Researcher: A binder here has to cover exposed hydrophobic side chains on the target's strands while also suiting the neighbouring loops, with their acidic residues, serines and backbone groups. The target is a Big-1 domain-containing protein from Agaricineae, possibly just one domain of it, and the binder is a helical minibinder of 78 residues.

Target sequence: MHFHWLPSISLLLSAVTYASPAANTPTQVNLRIEGAQRTIFEGSVVTTAHNVTTSLGGTHKCDGTNEGANSSPGPTTTAALDDTGKQHGFLFDGLFISQFDDFIISTIAGESADSISNIWISGVNFFPQDIFTGCKQEVKAGDNIVFALVSVSGPDPLFLKLLGPTTARVNQAVTFTVVEGTFLTPIKGAVVNGKTTDANGKVAITFTQTGVNSAKADLPGSVRSNRVDVQVTN

Starting design: NSKEFFFDRKFAALLAAAANELVERLKENGEDVDLEELLDEVFDENPDDISDEEAEAMYEFMKEVFQDEAEELKERLK

Computed backbone of the complex, before any changes:
Amino acid sequence: MHFHWLPSISLLLSAVTYASPAANTPTQVNLRIEGAQRTIFEGSVVTTAHNVTTSLGGTHKCDGTNEGANSSPGPTTTAALDDTGKQHGFLFDGLFISQFDDFIISTIAGESADSISNIWISGVNFFPQDIFTGCKQEVKAGDNIVFALVSVSGPDPLFLKLLGPTTARVNQAVTFTVVEGTFLTPIKGAVVNGKTTDANGKVAITFTQTGVNSAKADLPGSVRSNRVDVQVTN
Amino acid sequence: NSKEFFFDRKFAALLAAAANELVERLKENGEDVDLEELLDEVFDENPDDISDEEAEAMYEFMKEVFQDEAEELKERLK
């Protein structure tokens, strides 16, 4: 037995459809994936709120409303990871834990956590996130998202932030600064393009080739910094 | 609250290790896994800095979680 109210249903659907597209704006973010030994990916991605599917975890809502964390849907850090993989040809995997209403990430781009000694964590704008926030932490345009494979033992890892010029002249030294992302404390002893930062977190770098060059900072036990791209000219 | 432990990296890693082990045993055997044996083995490999009270709370929470998740996971791995 069917009840069809075609004209009324069509009008309701039209009104709902019209309102819905205005609320779901694509959001451009920067996403970085730091494996144990190297940066796997770093670049811009456009993301929206959507359900996420993993091989191990199945399909689940991942729109920031998980566990009631936000009152309205929006793109999340894990949704951004999912969109990055779809756009750049890699997968991530993890089990969904219903008690946390979130995934625990086991593998990104073929690099698996040995959960005895290391684990995938995340950060937003160089601030560390709790493990079970990926479907709860909404993001906005211009946010810097990192997923990093880190040791479970020892001190909490610093999230390094690299500051420096985006232009330079060839064979002319320019100064980069390395800070940790939470308090912007200068970091001594970080390595930037083979040079070591001083007590003020500063290092001089000379580019010897014209065109787009880059710099990144690393320090053992930390999350590698963002990349700074430098247009080098004569 | 027992699940609050898992905001710390080492406790989240224990949960992840147990989850990975469950997946591996289900894939290899296709049978019900002895969760108590699995959890005993995972907790034997843990750092010494977990108190007995913390370990017991985590163990009981993980047992609850994986009793609920194992059936859904078995279906997905078929």
């Amino acid at each position: 037995m069917h009840f069809h109210w075609l004209p009324s249903i069509s009008l309701l659907l039209s009104a709902v459809t019209y309102a819905s597209p205005a609320a779901n704006t694509p959001t451009q973010v920067n996403l970085r994936i730091e494996g144990a030994q190297r940066t796997i990916f770093e670049g811009s991605v456009v993301t929206t709120a959507h359900n996420v599917t993993t091989s191990l975890g199945g399909t689940h809502k991942c729109d920031g409303t998980n566990e009631g964390a936000n009152s309205s849907p929006g793109p999340t850090t894990t949704a951004a990871l999912d969109d990055t993989g779809k756009q750049h040809g890699f997968l991530f995997d993890g089990l969904f834990i219903s008690q946390f209403d979130d995934f625990i990430i086991s593998t990104i781009a073929g690099e698996s956590a040995d959960s005895i000694s290391n684990i995938w964590i995340s950060g937003v704008n160089f601030f560390p996130q709790d493990i079970f926030t990926g479907c709860k932490q909404e993001v906005k345009a211009g946010d810097n998202i990192v997923f990093a494979l880190v040791s479970v033992s020892g001190p909490d890892p610093l999230f390094l932030k690299l500051l420096g010029p985006t232009t330079a002249r060839v064979n002319q030294a320019v100064t980069f600064t390395v800070v940790e992302g939470t308090f912007l404390t200068p970091i001594k002893g970080a390595v930037v393009n083979g040079k070591t930062t001083d007590a003020n977190g500063k290092v001089a770098i000379t580019f010897t080739q014209t065109g787009v060059n880059s710099a990144k900072a690393d320090l053992p036990g930390s999350v590698r910094s963002n990349r700074v791209d430098v247009q080098v000219t004569n | 609250n027992s699940k609050e432990f898992f905001f710390d990296r080492k406790f989240a890693a224990l949960l992840a290790a147990a989850a990975n082990e469950l997946v591996e045993r289900l894939k290899e055997n296709g049978e019900d896994v002895d969760l108590e044996e699995l959890l005993d083995e995972v907790f034997d490999e843990n750092p010494d800095d977990i108190s007995d009270e913390e370990a017991e709370a985590m163990y009981e929470f993980m047992k609850e979680v994986f009793q609920d998740e194992a059936e859904e996971l078995k279906e997905r791995l078929k």

Modeller: Every structure and outcome we discuss is computed from a structural model, so the effects are plausible but have not been confirmed by measurement.

Researcher: What happens with A16L, in the binder's second helix?

Modeller: This variant is predicted to bind more tightly than the starting design. The binder's Ala16 rests against the target's Ile104. Leucine keeps that contact and extends to Ser106 and Ile119 on the target's strands. The binder's Ala12 also gains the target's Ile119, and its Leu15 gains the target's Ile97. The larger nonpolar side chain probably fills space that alanine's methyl group leaves open. The edit is carried forward.

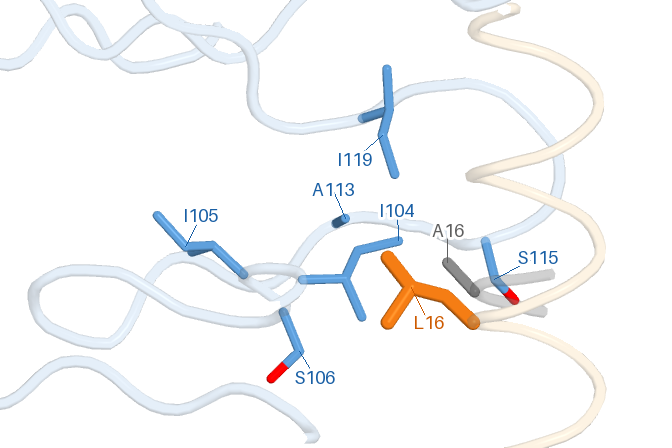
A16L, with the old side chain in gray, the new one in orange, and target residues including Ile104, Ser106 and Ile119 in blue. These views use one predicted model apiece and draw its polar contacts as dashes; the text counts only contacts that most of the models share.

Researcher: With that in place, what does F7K do in the first helix?

Modeller: It is superior by the score, so the best design so far now carries A16L and F7K. The binder's Phe7 lies against the target's Asp130, whereas lysine only grazes Asp130 and Ile131. Packing also recedes elsewhere: the binder's Arg9 leaves the target's Ile121, and its Ala12 and Leu16 leave the target's Ile119. These contacts do not explain the gain. A positive charge may suit the acidic neighbour better than an aromatic ring does, although no salt bridge appears.

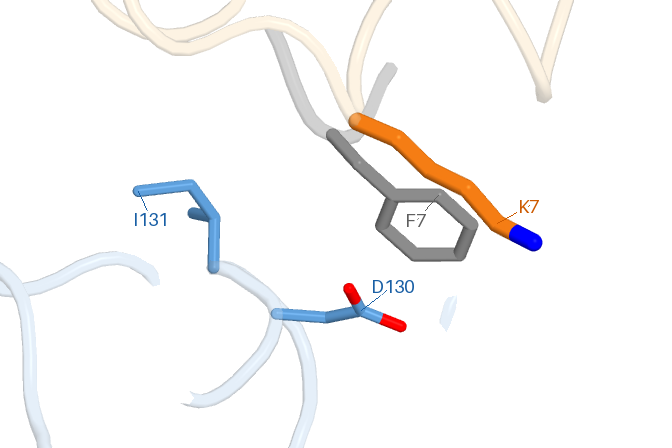
F7K beside the target's Asp130 and Ile131.

Researcher: How does A19H, in the second helix, compare with that design?

Modeller: Predicted binding is weaker, and alanine stays. The binder's Ala19 hardly reaches the target's Leu95, while histidine presses against both Leu95 and Leu56. Meanwhile the binder's Leu73 loses the target's Leu56. A bulky, partly polar ring may be a poor fit between these leucines, even though it touches more of the target.

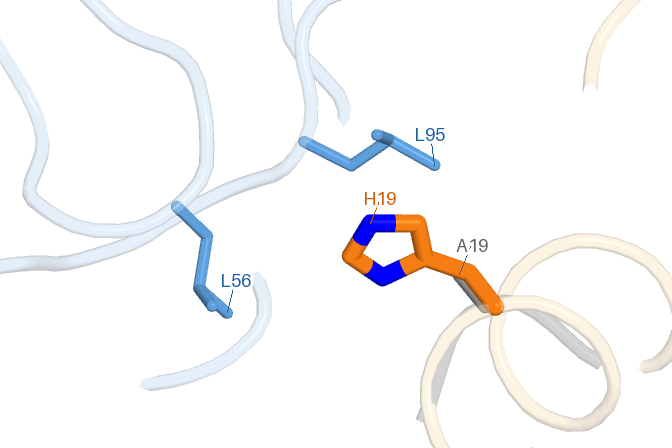
A19H with the target's Leu56 and Leu95.

Researcher: What about D8T, in the loop between the first two helices?

Modeller: The variant is inferior by the score and is set aside. Neither aspartate nor threonine holds a lasting contact with the target, so the effect is presumably indirect. The binder's Arg9, Phe11 and Ala12 gain packing against the target's Ile121, Phe132 and Ile119, respectively, but its Lys3 loses a hydrogen bond to the target's Gln99 backbone and its contact with Phe100. Aspartate often stabilizes the start of a helix, and replacing it may shift how the adjoining helices sit.

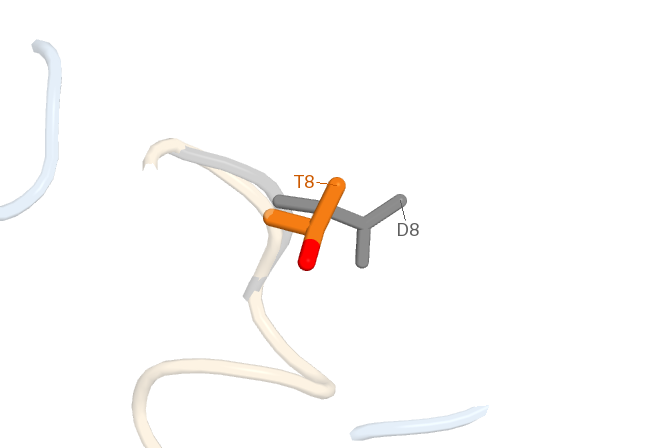
D8T, with no target residue near enough to be drawn.

Researcher: And K3R, near the binder's amino terminus?

Modeller: It is about level with the best design so far, which keeps Lys3. Both side chains form a salt bridge with the target's Glu67, donate a hydrogen bond to its Gln99 backbone and lie against its Phe100. Either long, positively charged residue seems able to do this job.

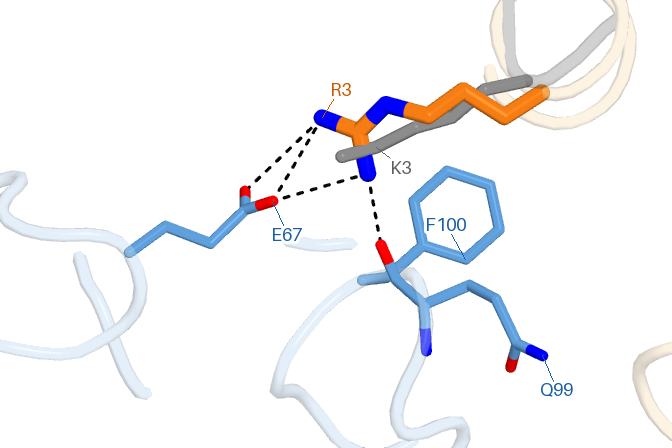
K3R among the target's Glu67, Gln99 and Phe100.

Researcher: What does F6L do, in the same helix?

Modeller: This variant is predicted to bind more weakly, so Phe6 remains. Leucine still meets the target's Phe100, as phenylalanine does. Elsewhere, the binder's Lys7, Arg9 and Ala12 gain packing, while its Leu73 slips off the target's Leu56. A broad aromatic ring may fit against the target's ring better than a smaller, branched side chain can.

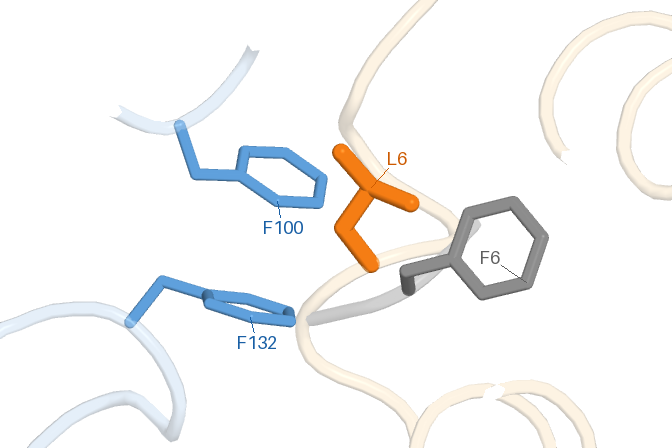
F6L next to the target's Phe100 and Phe132.

Researcher: How does A17T fare in the second helix?

Modeller: Predicted binding is essentially unchanged, and the edit is not kept. The binder's Ala17 only brushes the target's Ser115, while threonine makes a hydrogen bond to that residue's backbone. Polar groups give up bonds to water when they pair, which may cancel the benefit here.

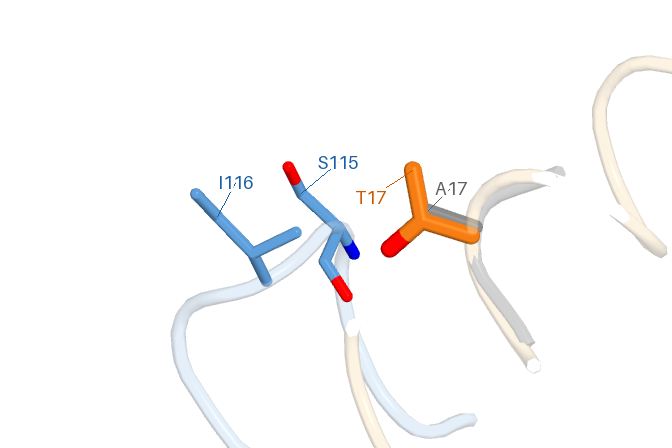
A17T with the target's Ser115 and Ile116.

Researcher: What about N20Q, a turn further along?

Modeller: By the score it is neither superior nor inferior, so Asn20 stays. In the best design so far, asparagine makes only glancing contact with the target's Ser115. Glutamine also approaches the target's Ser106 and Ala113, but just as lightly, and the binder's Glu69 gains a hydrogen bond to the target's Ser98. The extra length apparently finds no firm partner.

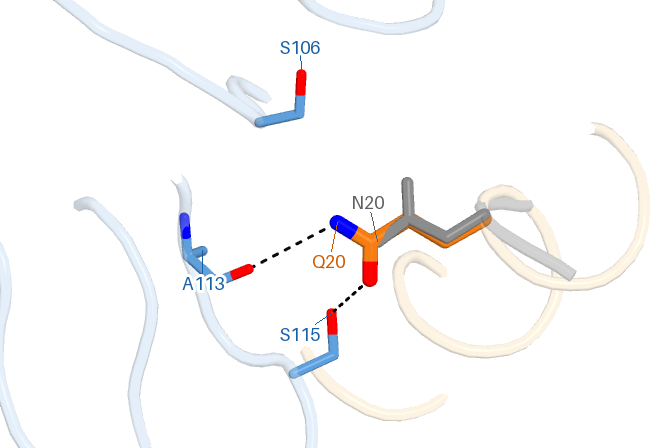
N20Q near the target's Ser106, Ala113 and Ser115.

Researcher: And L15E, also in the second helix?

Modeller: It is predicted to bind far more weakly, and is discarded. The binder's Leu15 sits against the target's Ile97; glutamate gives up that contact and lies against the target's Phe132. The binder's Leu73 also loses the target's Leu56, though its Glu69 gains a hydrogen bond to the target's Ser98. The likely cost is drawing a carboxylate out of water into hydrophobic surroundings with no positive partner.

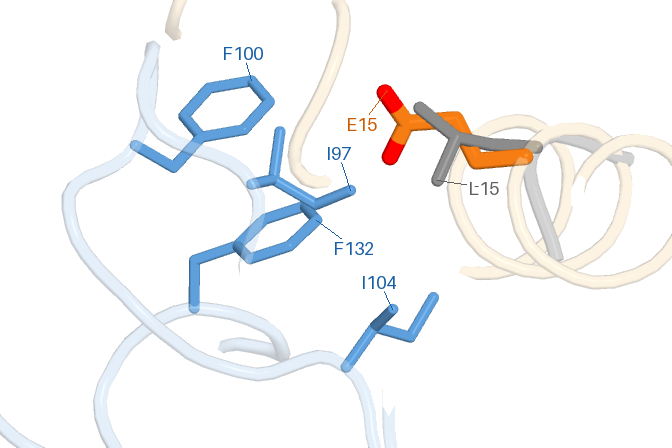
L15E among the target's Ile97, Phe100, Ile104 and Phe132.

Researcher: What follows from V23N, later in that helix?

Modeller: The result is inferior by the score, and valine is retained. The binder's Val23 nestles against the target's Leu56, which asparagine scarcely touches. The binder's Leu73 and Arg76 lose their packing on that leucine too, despite gains elsewhere at the target's Ile121 and Ser98. Valine probably helps hold together a nonpolar cluster that a polar amide supports poorly.

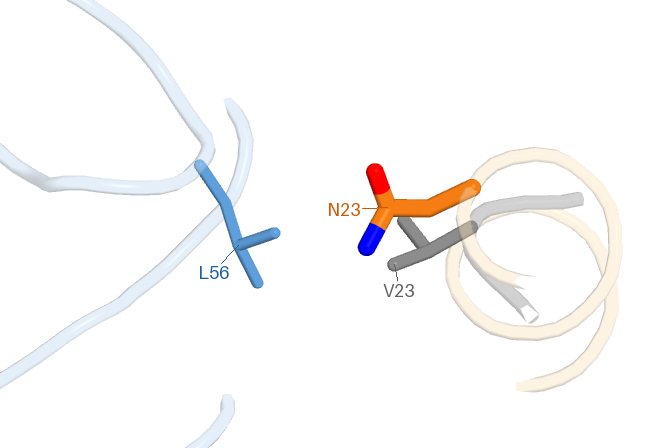
V23N beside the target's Leu56.

Researcher: In the fourth helix, what does E69A do?

Modeller: It leaves predicted binding about where it is, and is not adopted. The binder's Glu69 just skims the target's Phe96 and Ser98, and alanine has no consistent contact, so the glutamate seems to contribute little. The binder's Leu73 and Arg76 again lose packing on the target's Leu56, which cautions against blaming those losses alone for the V23N result.

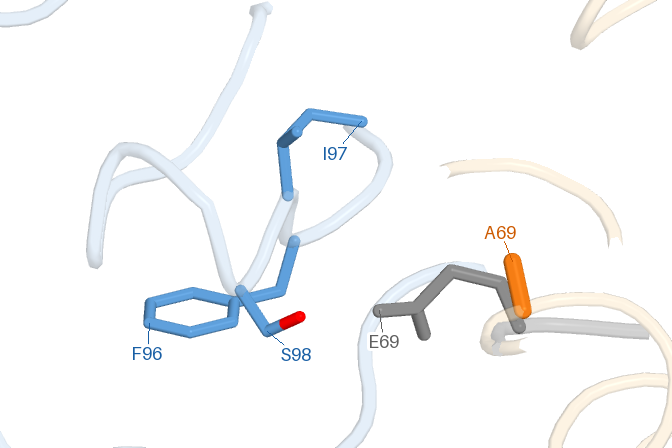
E69A with the target's Phe96, Ile97 and Ser98.

Researcher: And E69S at the same position?

Modeller: The score is again much the same, and Glu69 stays. Serine exchanges the faint contacts with the target's Phe96 and Ser98 for packing against its Leu95. With glutamate, alanine and serine all comparable, neither charge nor length appears important here.

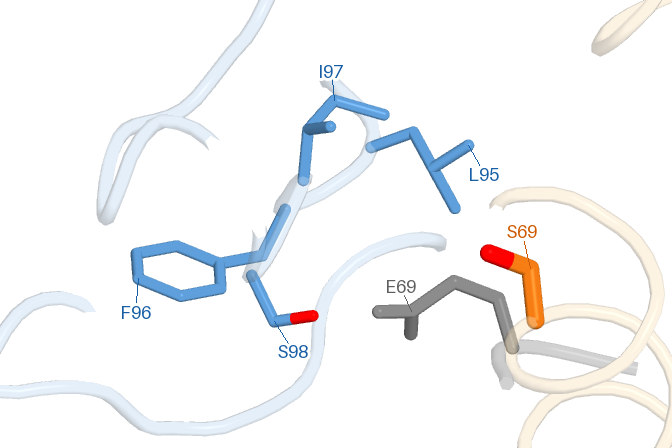
E69S alongside the target's Leu95, Phe96, Ile97 and Ser98.

Researcher: Back in the second helix, how does L15I compare?

Modeller: It is predicted to bind about as tightly as the best design so far, which keeps leucine. Isoleucine preserves the contact with the target's Ile97 and adds Phe132. The binder's Leu16 trades the target's Ile104 for Ser115, and its Arg9 gains the target's Ile131. Glutamate reaches Phe132 as well, so the contrast suggests that what matters is staying nonpolar and covering Ile97.

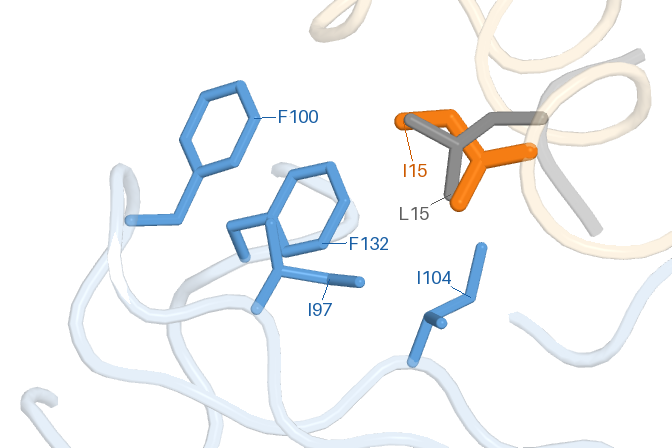
L15I with the target's Ile97, Phe100, Ile104 and Phe132.

Researcher: What happens with L73R, in the fourth helix?

Modeller: Weaker binding is predicted, and the edit is dropped. The binder's Leu73 lies against the target's Leu56 and Leu95, whereas arginine keeps only a faint touch on Leu56. The binder's Arg76 also loses its hydrogen bond to the target's Leu56 backbone and its packing on Leu56 and Gly57. New contacts from the binder's Lys7, Arg9 and Ala19 do not make up the difference. A charged group probably suits this pair of leucines badly and unsettles the end of the helix.

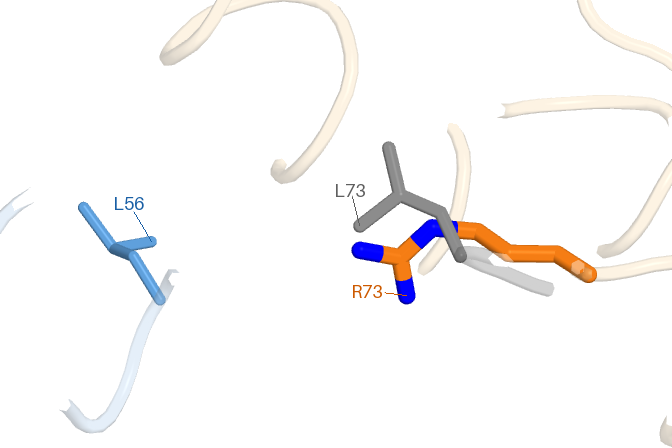
L73R near the target's Leu56, with the old binder laid onto the new pose.

Researcher: What about F6D, in the first helix?

Modeller: This one is inferior by the score, so phenylalanine stays. Aspartate abandons the target's Phe100 and sits against its Asp130, bringing negative charges together, although a backbone-to-backbone hydrogen bond forms with the target's Ile131. Among other shifts, the binder's Ser2 takes up contact with Phe100, but its Lys3 loses both that ring and the hydrogen bond to the target's Gln99, and its Phe61 leaves Gln99 too. Repulsion may contribute, but since leucine also does worse, loss of the aromatic ring is the likely shared cause.

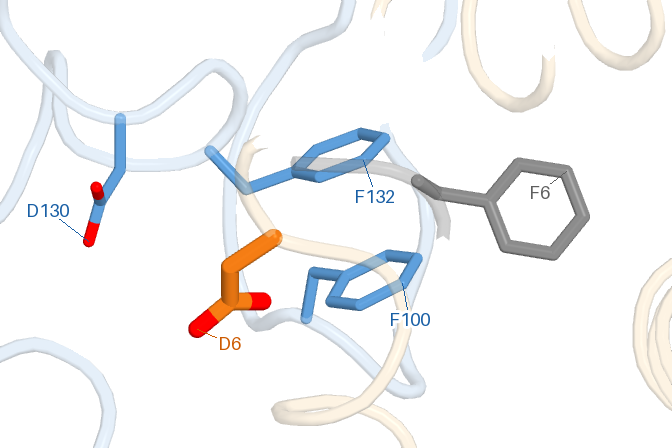
F6D with the target's Phe100, Asp130 and Phe132, the old binder overlaid on the new pose.

Researcher: How does L15M fare in the second helix?

Modeller: There is no clear change in predicted binding, and Leu15 is kept. Methionine holds the contact with the target's Ile97 and also reaches Phe100. Elsewhere, the binder gains contacts with the target's Asp130, Ser115 and Ser98, while its Leu73 loses the target's Leu56. Position 15 seems tolerant of shape, provided the side chain is hydrophobic.

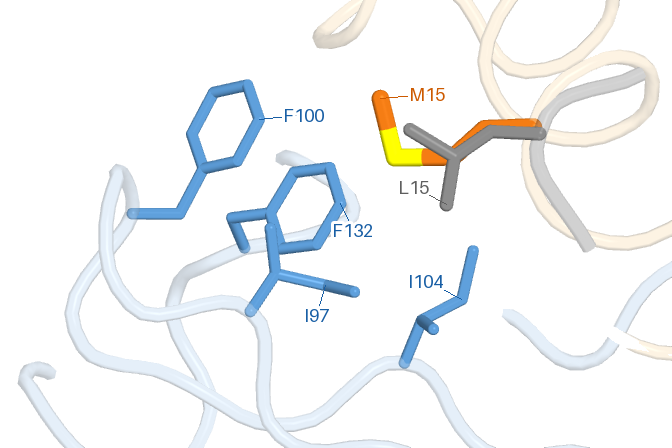
L15M amid the target's Ile97, Phe100, Ile104 and Phe132.

Researcher: And F66I, in the fourth helix?

Modeller: It comes out roughly even by the score and is not carried forward. The binder's Phe66 leans on the target's Leu95, while isoleucine makes no sustained contact. The binder's Ala19 picks up Leu95, which may compensate. Its Phe6 and Lys7 also gain the target's Phe132 and Asp130, respectively, and its Leu73 loses the target's Leu56.

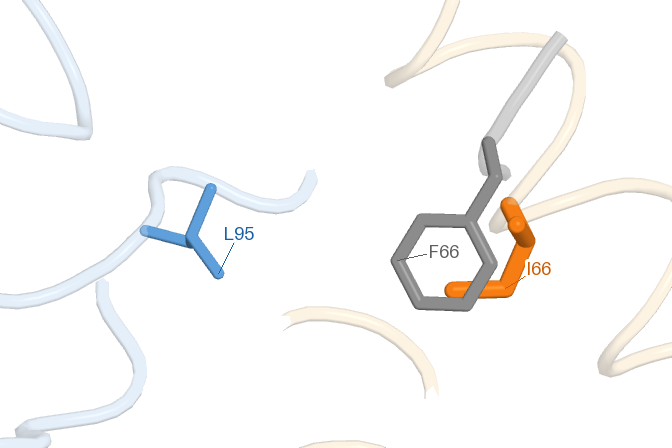
F66I beside the target's Leu95.

Researcher: Which design is best overall?

Modeller: The one carrying A16L and F7K. It is far superior to the starting design by the score, and its interface is predicted with confidence.

Final design: NSKEFFKDRKFAALLLAAANELVERLKENGEDVDLEELLDEVFDENPDDISDEEAEAMYEFMKEVFQDEAEELKERLK

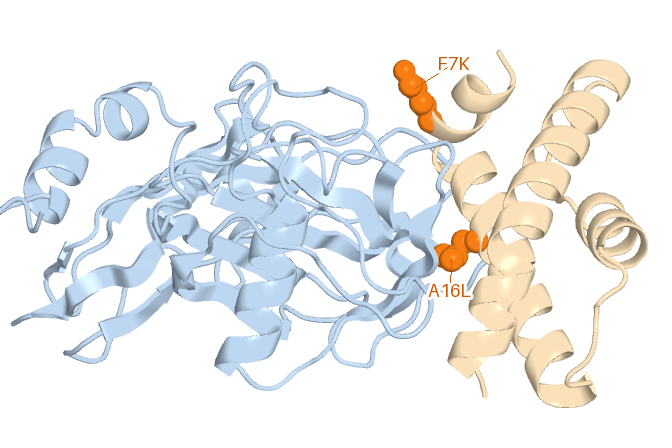
The whole final complex, with the target in pale blue, the binder in pale orange, and the side chains from A16L and F7K as orange spheres.

Researcher: What does this target want from a binder?

Modeller: The predictions favor a hydrophobic centre: leucine over alanine at binder position 16, against the target's Ile104 and Ser106, and leucine, isoleucine or methionine at 15, against its Ile97. They also favor an aromatic ring at 6 for the target's Phe100, and nonpolar residues at 23 and 73 around its Leu56.

Among the binder's polar positions, they favor lysine over phenylalanine at 7, aspartate over threonine at 8, and either lysine or arginine at 3, opposite the target's Glu67. The binder's Arg9 pairs with the target's Asp156 and bonds to nearby backbone, and its Arg76 bonds to the target's Leu56 backbone, though no edit tests either arginine. The substitutions at binder positions 17, 20, 66 and 69 make little difference.

The predictions argue most strongly against a negative charge at binder position 15, and also against arginine at 73, asparagine at 23, histidine in place of the small Ala19, and giving up the ring at 6.